Side-chain preferences of a nanobody against a KTSC domain protein

A methionine in one of the target's helices lies within the site considered here, its flexible, nonpolar side chain met by two loops and the framework of a nanobody. The target is a KTSC domain-containing protein from Pseudomonadota.

Target sequence: MRRVESSSIETVSYDHETRRLYLRFTGSGKAYVYYDVPSSIFDELMRAESKGGFVNTMIKGSYDYRRL

Starting nanobody: EVQLVESGGGLVQPGRSLTLSCAASGFTVSSYIMGWYRQAPGKQRELVAAINKGKTYPADSVKGRFTISRDNAKNSIYLQMNSLRPEDTALYYCAAYSRSGADIYWGQGTQVTVSS

Modelled complex:
């Protein structure tokens, strides 16, 4: 689990074995798991200056998910 | 073999517009998550816009000025860049992400320079 610099994302965690991406949002405090996320997408997310922007653009609407 | 070839960059004055093109081969653009990134000297690459299943997601920094689009018949994506500013100066890349794969495919990029 990793706390990140972002106005909308509090923590990011990625399970390489299951390809599950776990995100917690600062505003709502809600956490989500996104399924079948390639490791390359996780790597680009961690490199992004605006992680909230990356999530909204590349993650939401791209992968199935569940609220935790 | 997958290839992404960008074109349409150039030198333009502030306030002007450009359209970038990205022609894809080796895969069908509608089957992938497609995006435009940019990288200015000394900075990390940043996502500008993406298109997935007909939905478009501009980054906050360019929302209202840049529009990504897709032409399935030409197997291409585009970036319409309006109201250009000097801070938009960068090398612009297109990228393709397999929704189930491990790889990102990158083009070589096209330079956009916005200067008086």
């Amino acid at each position: 689990m990793r706390r990140v610099e972002s106005s909308s994302i509090e923590t990011v965690s990625y399970d390489h074995e299951t390809r599950r991406l776990y995100l917690r949002f600062t505003g709502s405090g809600k956490a989500y798991v996104y399924y079948d996320v390639p490791s390359s997408i996780f790597d680009e997310l961690m490199r992004a200056e605006s992680k909230g922007g990356f999530v909204n653009t590349m993650i939401k609407g791209s992968y199935d998910y569940r609220r935790l | 073999e997958v290839q992404l070839v960008e074109s349409g960059g150039g030198l333009v004055q502030p306030g002007r517009s450009l359209t970038l093109s990205c022609a894809a081969s080796g895969f069908t653009v509608s089957s992938y998550i497609m995006g435009w990134y940019r990288q200015a000297p000394g900075k990390q690459r940043e996502l500008v816009a993406a298109i997935n299943k007909g939905k478009t997601y501009p980054a906050d920094s360019v929302k209202g000025r840049f529009t990504i689009s897709r032409d399935n018949a030409k197997n291409s994506i585009y970036l319409q860049m309006n109201s250009l500013r000097p801070e938009d100066t960068a090398l612009y890349y297109c990228a393709a992400y397999s929704r189930s794969g491990a790889d990102i495919y990158w083009g070589q990029g096209t330079q956009v320079t916005v200067s008086s």

All structures and binding outcomes described here come from computation, and none from experiment. Numbering is sequential along each chain and follows no antibody scheme. Target residues are identified as such, and all others belong to the binder.

At the outset, the methionine, target Met58, lies against Ile33 of CDR1, framework Leu47 and Tyr97 of CDR3. Each variant is made from, and compared with, the best design so far, called the working design.

1. Tyr97Trp, Ser98Pro, Ser100Tyr and Ala102Glu alter CDR3. Tyr97 rests on target Ile41 and Met58, Ser98 grazes target Pro38 and Tyr63, and Ser100 and Ala102 make backbone hydrogen bonds to target Arg19 and Ser40, respectively. In this variant the predicted interaction is preserved, and the starting design stays. Trp97 keeps the same packing partners. Both backbone bonds and a salt bridge from Arg45 to target Glu44 disappear, perhaps offset by new bonds from Gly101 and Lys55 to target Arg19 and Asn56.

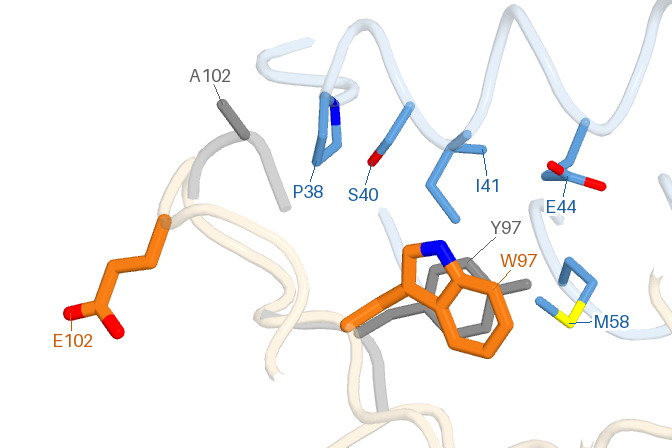
Tyr97Trp and Ala102Glu near target Ser40, Ile41, Glu44 and Met58, with old side chains gray, new ones orange and target residues blue. Each close-up shows one of several predicted models, with close polar atoms joined by dashes; the discussion ignores those that don't recur across predictions.

2. Gly101Ser adds a side chain where CDR3 lightly touches target Arg19 and Pro38. After this substitution the binder is expected to gain affinity, and it becomes the working design. Ser101 also brushes target Ser40, while in CDR2 Asn52, Lys55 and Tyr57 gain contacts with target Thr57, Asn56 and Ser50, respectively. Serine is less flexible than glycine and may steady the loop, helping the whole binder to settle.

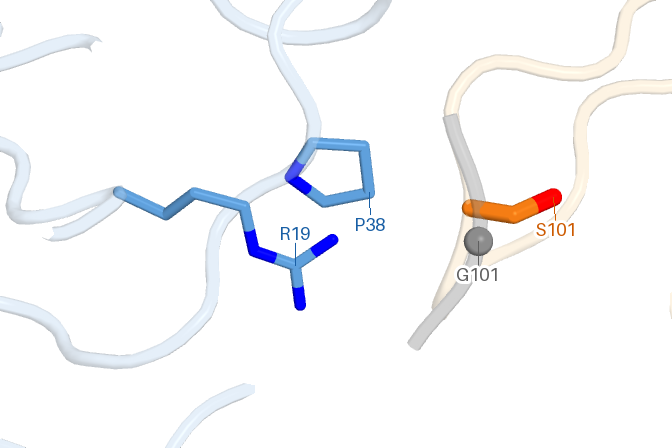
Gly101Ser beside target Arg19 and Pro38.

3. Lys53Leu, Tyr57Leu and Ala59Arg in CDR2 accompany Arg99Lys in CDR3. Lys53 bonds to the backbone of target Gly61, and Tyr57 to that of target Ser50 while covering target Gly53, Phe54 and Thr57. Ala59 just reaches target Glu49, and the Arg99 backbone bonds to target Tyr63. Together the substitutions strengthen predicted binding, and all are carried forward. Both CDR2 hydrogen bonds go, but Leu53 lies against target Gly61, Leu57 against target Gly53, Phe54, Thr57 and Met58, and Arg59 against target Glu49. Lys99 keeps the backbone bond. Better nonpolar packing is a plausible cause, although no single substitution can be credited.

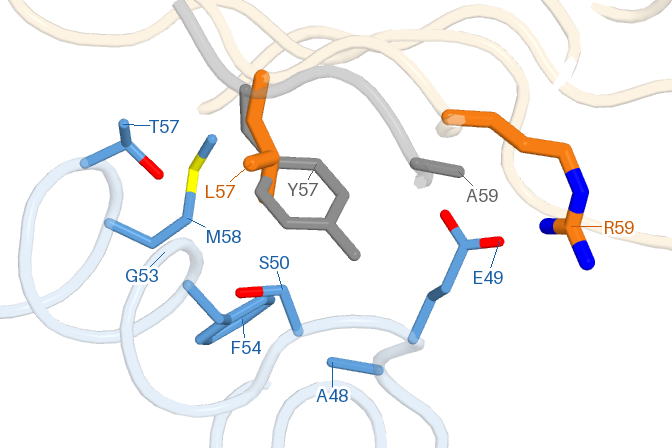
Tyr57Leu and Ala59Arg with target Glu49, Gly53, Phe54, Thr57 and Met58.

4. Lys99Arg restores arginine where the backbone bonds to target Tyr63. With it present, the binder's modelled hold stays about the same, and the working design keeps lysine. The bond persists, though Leu53 loses its packing on target Gly61. The two long, basic side chains appear interchangeable here.

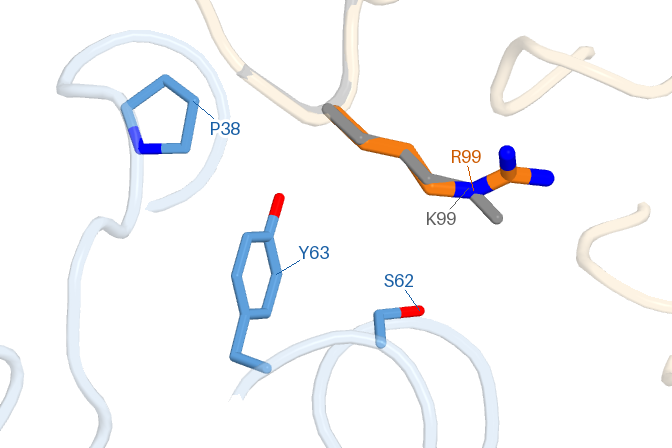
Lys99Arg near target Pro38, Ser62 and Tyr63.

5. Lys99Ala shortens the same partner of target Tyr63 to a methyl side chain. Its computed effect on binding is strongly unfavorable, and lysine stays. The backbone bond survives, so the contacts do not explain the loss. Length or positive charge, both shared by lysine and arginine, may matter.

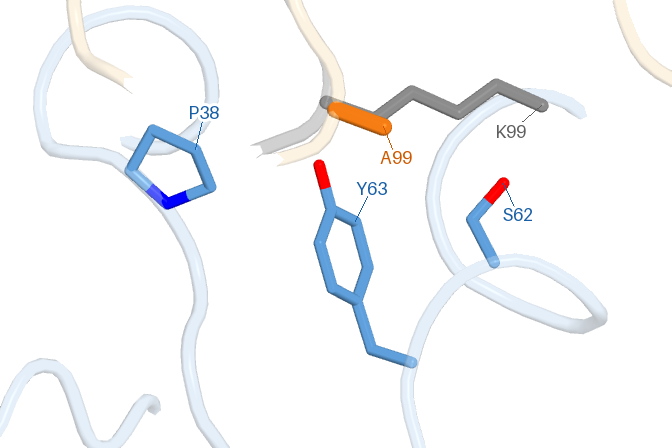
Lys99Ala near target Pro38, Ser62 and Tyr63.

6. Asn52Val replaces a CDR2 amide that hydrogen-bonds to target Ser62 and the backbone of target Thr57. The change seems to hurt predicted binding greatly and is not kept. The variant cannot be placed reliably on the target. Valine's side chain can neither donate nor accept a hydrogen bond, which suggests that these polar links help anchor CDR2.

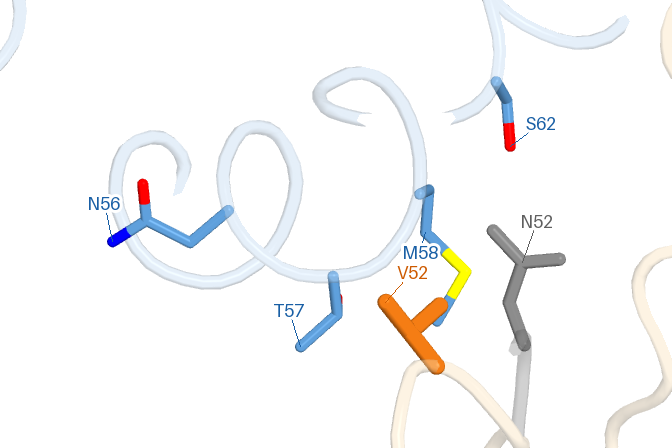
Asn52Val laid onto the earlier design's pose, near target Thr57, Met58 and Ser62.

7. Asn52Leu is combined with Ser98Trp, Lys99Leu and Ser101Met. Asn52 and Lys99 make the bonds just described, Ser98 skims target Pro38 and Ile41, and Ser101 skims target Arg19, Pro38 and Ser40. In this variant the predicted interaction is much weakened, and the working design stands. No dependable arrangement of the complex emerges. Losing the amide or the lysine could suffice, judging from the single substitutions, and added bulk in CDR3 may contribute.

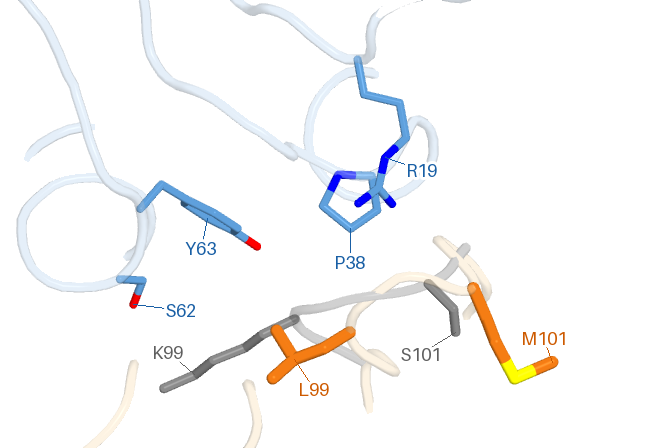
Lys99Leu and Ser101Met laid onto the earlier design's pose, near target Arg19, Pro38, Ser62 and Tyr63.

8. Ile51Pro changes a CDR2 residue in only marginal contact with target Met58. After it, the binder is expected to show a large loss in affinity, so isoleucine remains. The bound position becomes uncertain. Proline lacks a backbone amide hydrogen and restricts the chain, so it may distort the segment that presents Asn52.

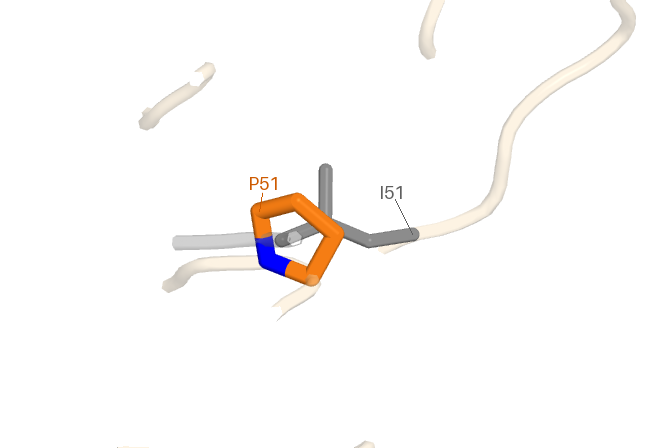
Ile51Pro laid onto the earlier design's pose, with no target residue close enough to be drawn.

9. Leu57His, Arg59Trp, Tyr97Val and Ser100Asp span two loops. Leu57 covers the helix bearing target Met58, Arg59 meets target Glu49, Tyr97 contacts target Ser40, Ile41 and Glu44, and Ser100 bonds through its backbone to target Arg19. The set severely weakens modelled binding and is dropped. Without a trustworthy pose the cause cannot be assigned, though polar histidine may be a poor match for the surface that leucine covers.

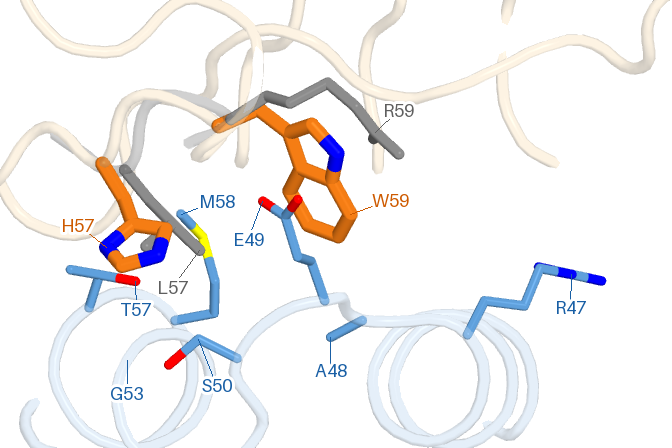
Leu57His and Arg59Trp laid onto the earlier design's pose, near target Glu49, Gly53, Thr57 and Met58.

10. Ile33Val, Asn52Ser, Arg59Lys and Ser101Thr each retain their chemical class. Ile33 rests on target Met58, Asn52 bonds to target Thr57 and Ser62, Arg59 lies along target Glu49, and Ser101 grazes target Arg19, Pro38 and Ser40. With these present, the binder's hold is predicted to loosen markedly, and none is kept. Val33 and Thr101 keep their neighbors and Lys59 forms a salt bridge with target Glu49, but Ser52 loses both hydrogen bonds. Serine's shorter reach is the likeliest cause, though it is not tested alone.

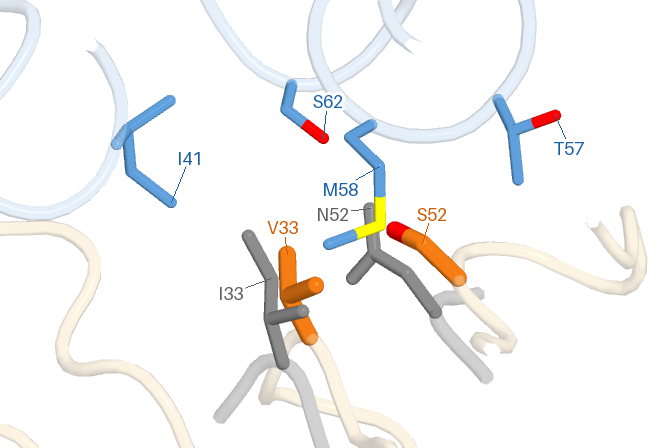
Asn52Ser and Ile33Val with target Ile41, Thr57, Met58 and Ser62.

11. Arg59Glu reverses the charge lying against target Glu49. The computed verdict on binding is strongly unfavorable, and arginine is retained. Glu59 still packs there and bonds to that residue's backbone, but brings a like charge close to it. Framework Glu46 also comes near target Glu49, and Asp60 loses its packing against it. Repulsion among the carboxylates probably outweighs the new bond.

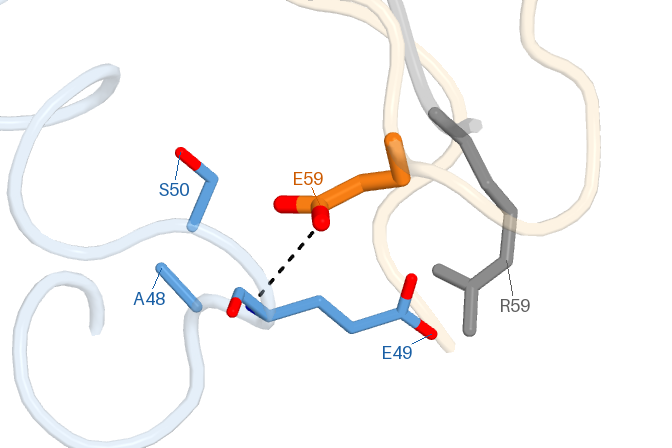
Arg59Glu beside target Ala48, Glu49 and Ser50.

12. Arg59Ala, Tyr97Leu, Lys99Arg and Ser101Asp alter residues whose contacts include target Glu49, Glu44, Tyr63 and Arg19, respectively. The combination seems to do little to predicted binding, and the working design is unchanged. Ala59 scarcely reaches target Glu49, Leu97 packs against target Ile41 and Glu44 without tyrosine's hydrogen bond, and Arg99 and Asp101 keep the existing contacts. The substitutions may each be neutral, or gains and losses may cancel.

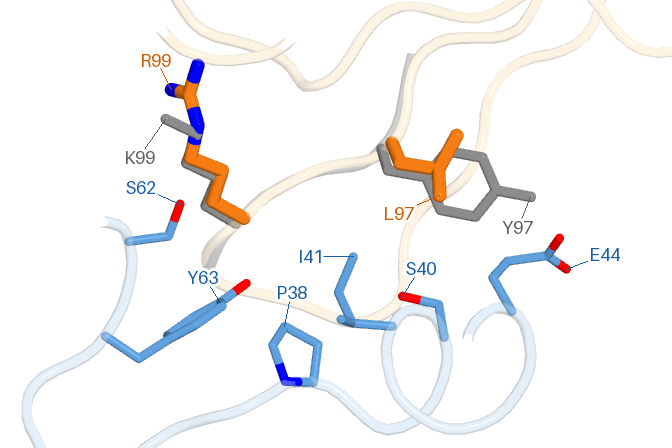
Tyr97Leu and Lys99Arg with target Ile41, Glu44, Ser62 and Tyr63.

13. Ala50Asp, Asn52Leu and Thr56Leu in CDR2 accompany Ser101His. Ala50 sits against target Met58, Asn52 bonds to target Thr57 and Ser62, Thr56 brushes target Thr57, and Ser101 lies near target Pro38. In this variant the modelled interaction is greatly weakened, and nothing is carried forward. No reliable binding mode is found. A charge beside the methionine and loss of the Asn52 bonds are both plausible causes, but cannot be separated.

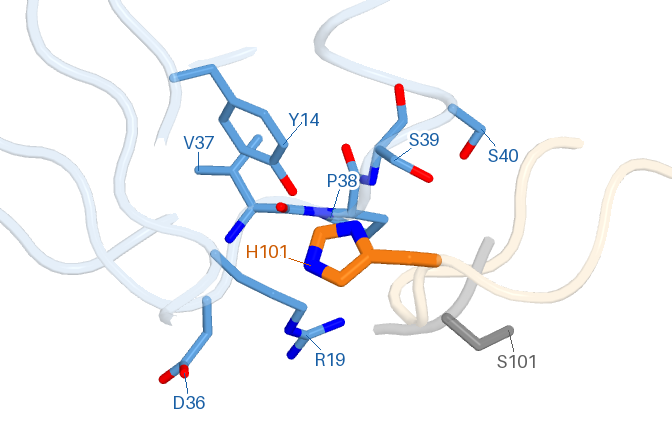
Ser101His laid onto the earlier design's pose, near target Arg19, Asp36, Pro38 and Ser40.

14. Ser101Pro replaces the serine that lightly contacts target Arg19, Pro38 and Ser40. Afterwards the binder is expected to show far lower affinity, so serine stays. Pro101 grazes only target Arg19. Arg59 gains a salt bridge with target Glu49, but Lys55 and Tyr97 lose their hydrogen bonds to target Asn56 and Glu44, and Leu57 leaves target Met58. Proline may impose a loop shape that shifts the whole interface.

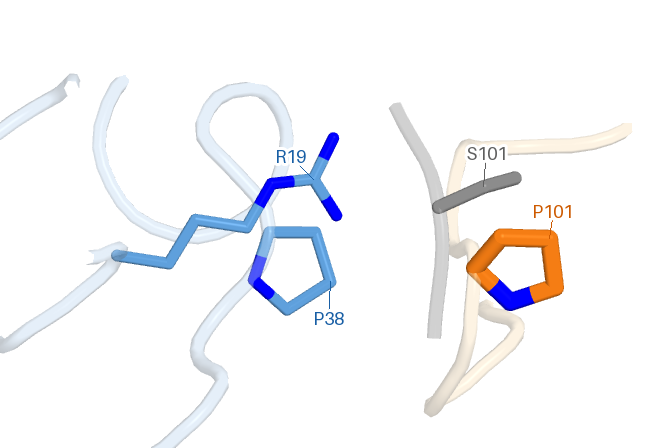
Ser101Pro beside target Arg19 and Pro38.

15. Tyr97His replaces a ring that lies against target Ser40, Ile41 and Glu44 and hydrogen-bonds to the last. It leaves predicted binding essentially as is and is not adopted. His97 packs only against target Glu44, while Arg59 gains a salt bridge with target Glu49. That bridge may compensate, or tyrosine's hydrogen bond may be worth little.

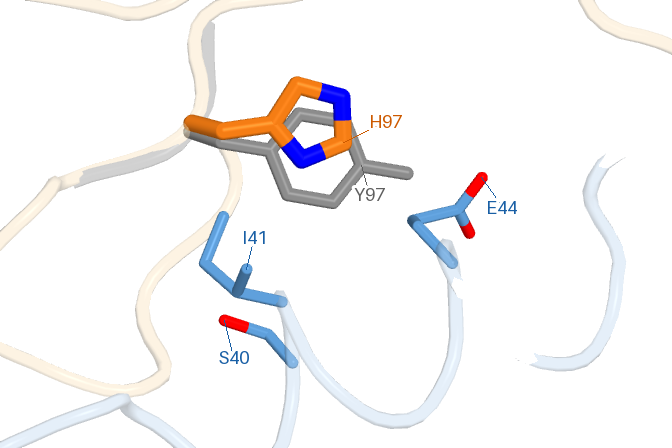
Tyr97His beside target Ser40, Ile41 and Glu44.

16. Tyr97Leu, now alone, replaces the same ring against target Ser40, Ile41 and Glu44. With leucine present, the binder's hold is predicted to tighten, and this variant becomes the working design. Leu97 packs against target Ile41 and Glu44 with no hydrogen bond. A compact aliphatic side chain may fit beside the isoleucine better than a ring does. In variant 12, the accompanying substitutions probably offset this gain.

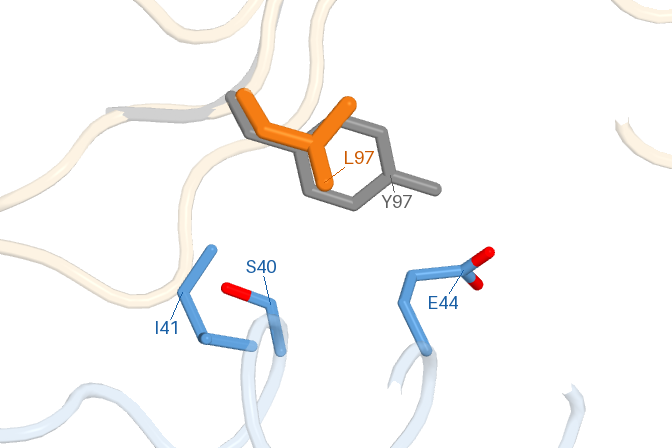
Tyr97Leu beside target Ser40, Ile41 and Glu44.

The best design overall carries Lys53Leu, Tyr57Leu, Ala59Arg, Tyr97Leu, Arg99Lys and Gly101Ser. Its predicted binding is far better than that of the start, and its interface is modelled with confidence.

Final sequence: EVQLVESGGGLVQPGRSLTLSCAASGFTVSSYIMGWYRQAPGKQRELVAAINLGKTLPRDSVKGRFTISRDNAKNSIYLQMNSLRPEDTALYYCAALSKSSADIYWGQGTQVTVSS

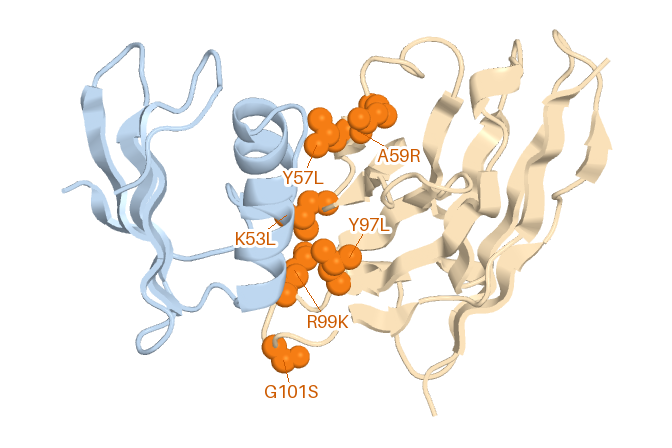
The final complex, with the target pale blue, the binder pale orange and side chains that differ from the start as orange spheres.

The predictions favor nonpolar cover for the target's helices: Ile33, Ala50 and Leu57 around target Met58, and Leu97 against target Ile41. Polar links border this packing, most clearly from Asn52 to target Thr57 and Ser62. Tyr37 and Lys55 also bond to target Glu44 and Asn56, though neither is varied, and the CDR3 backbone bonds to target Arg19 and Tyr63.

Position 99 is best served by a long basic side chain and position 101 by serine, while arginine at 59 suits target Glu49. The predictions disfavor an acid at 59, alanine at 99 and proline at 51 or 101, and every variant that replaces Asn52 fares far worse.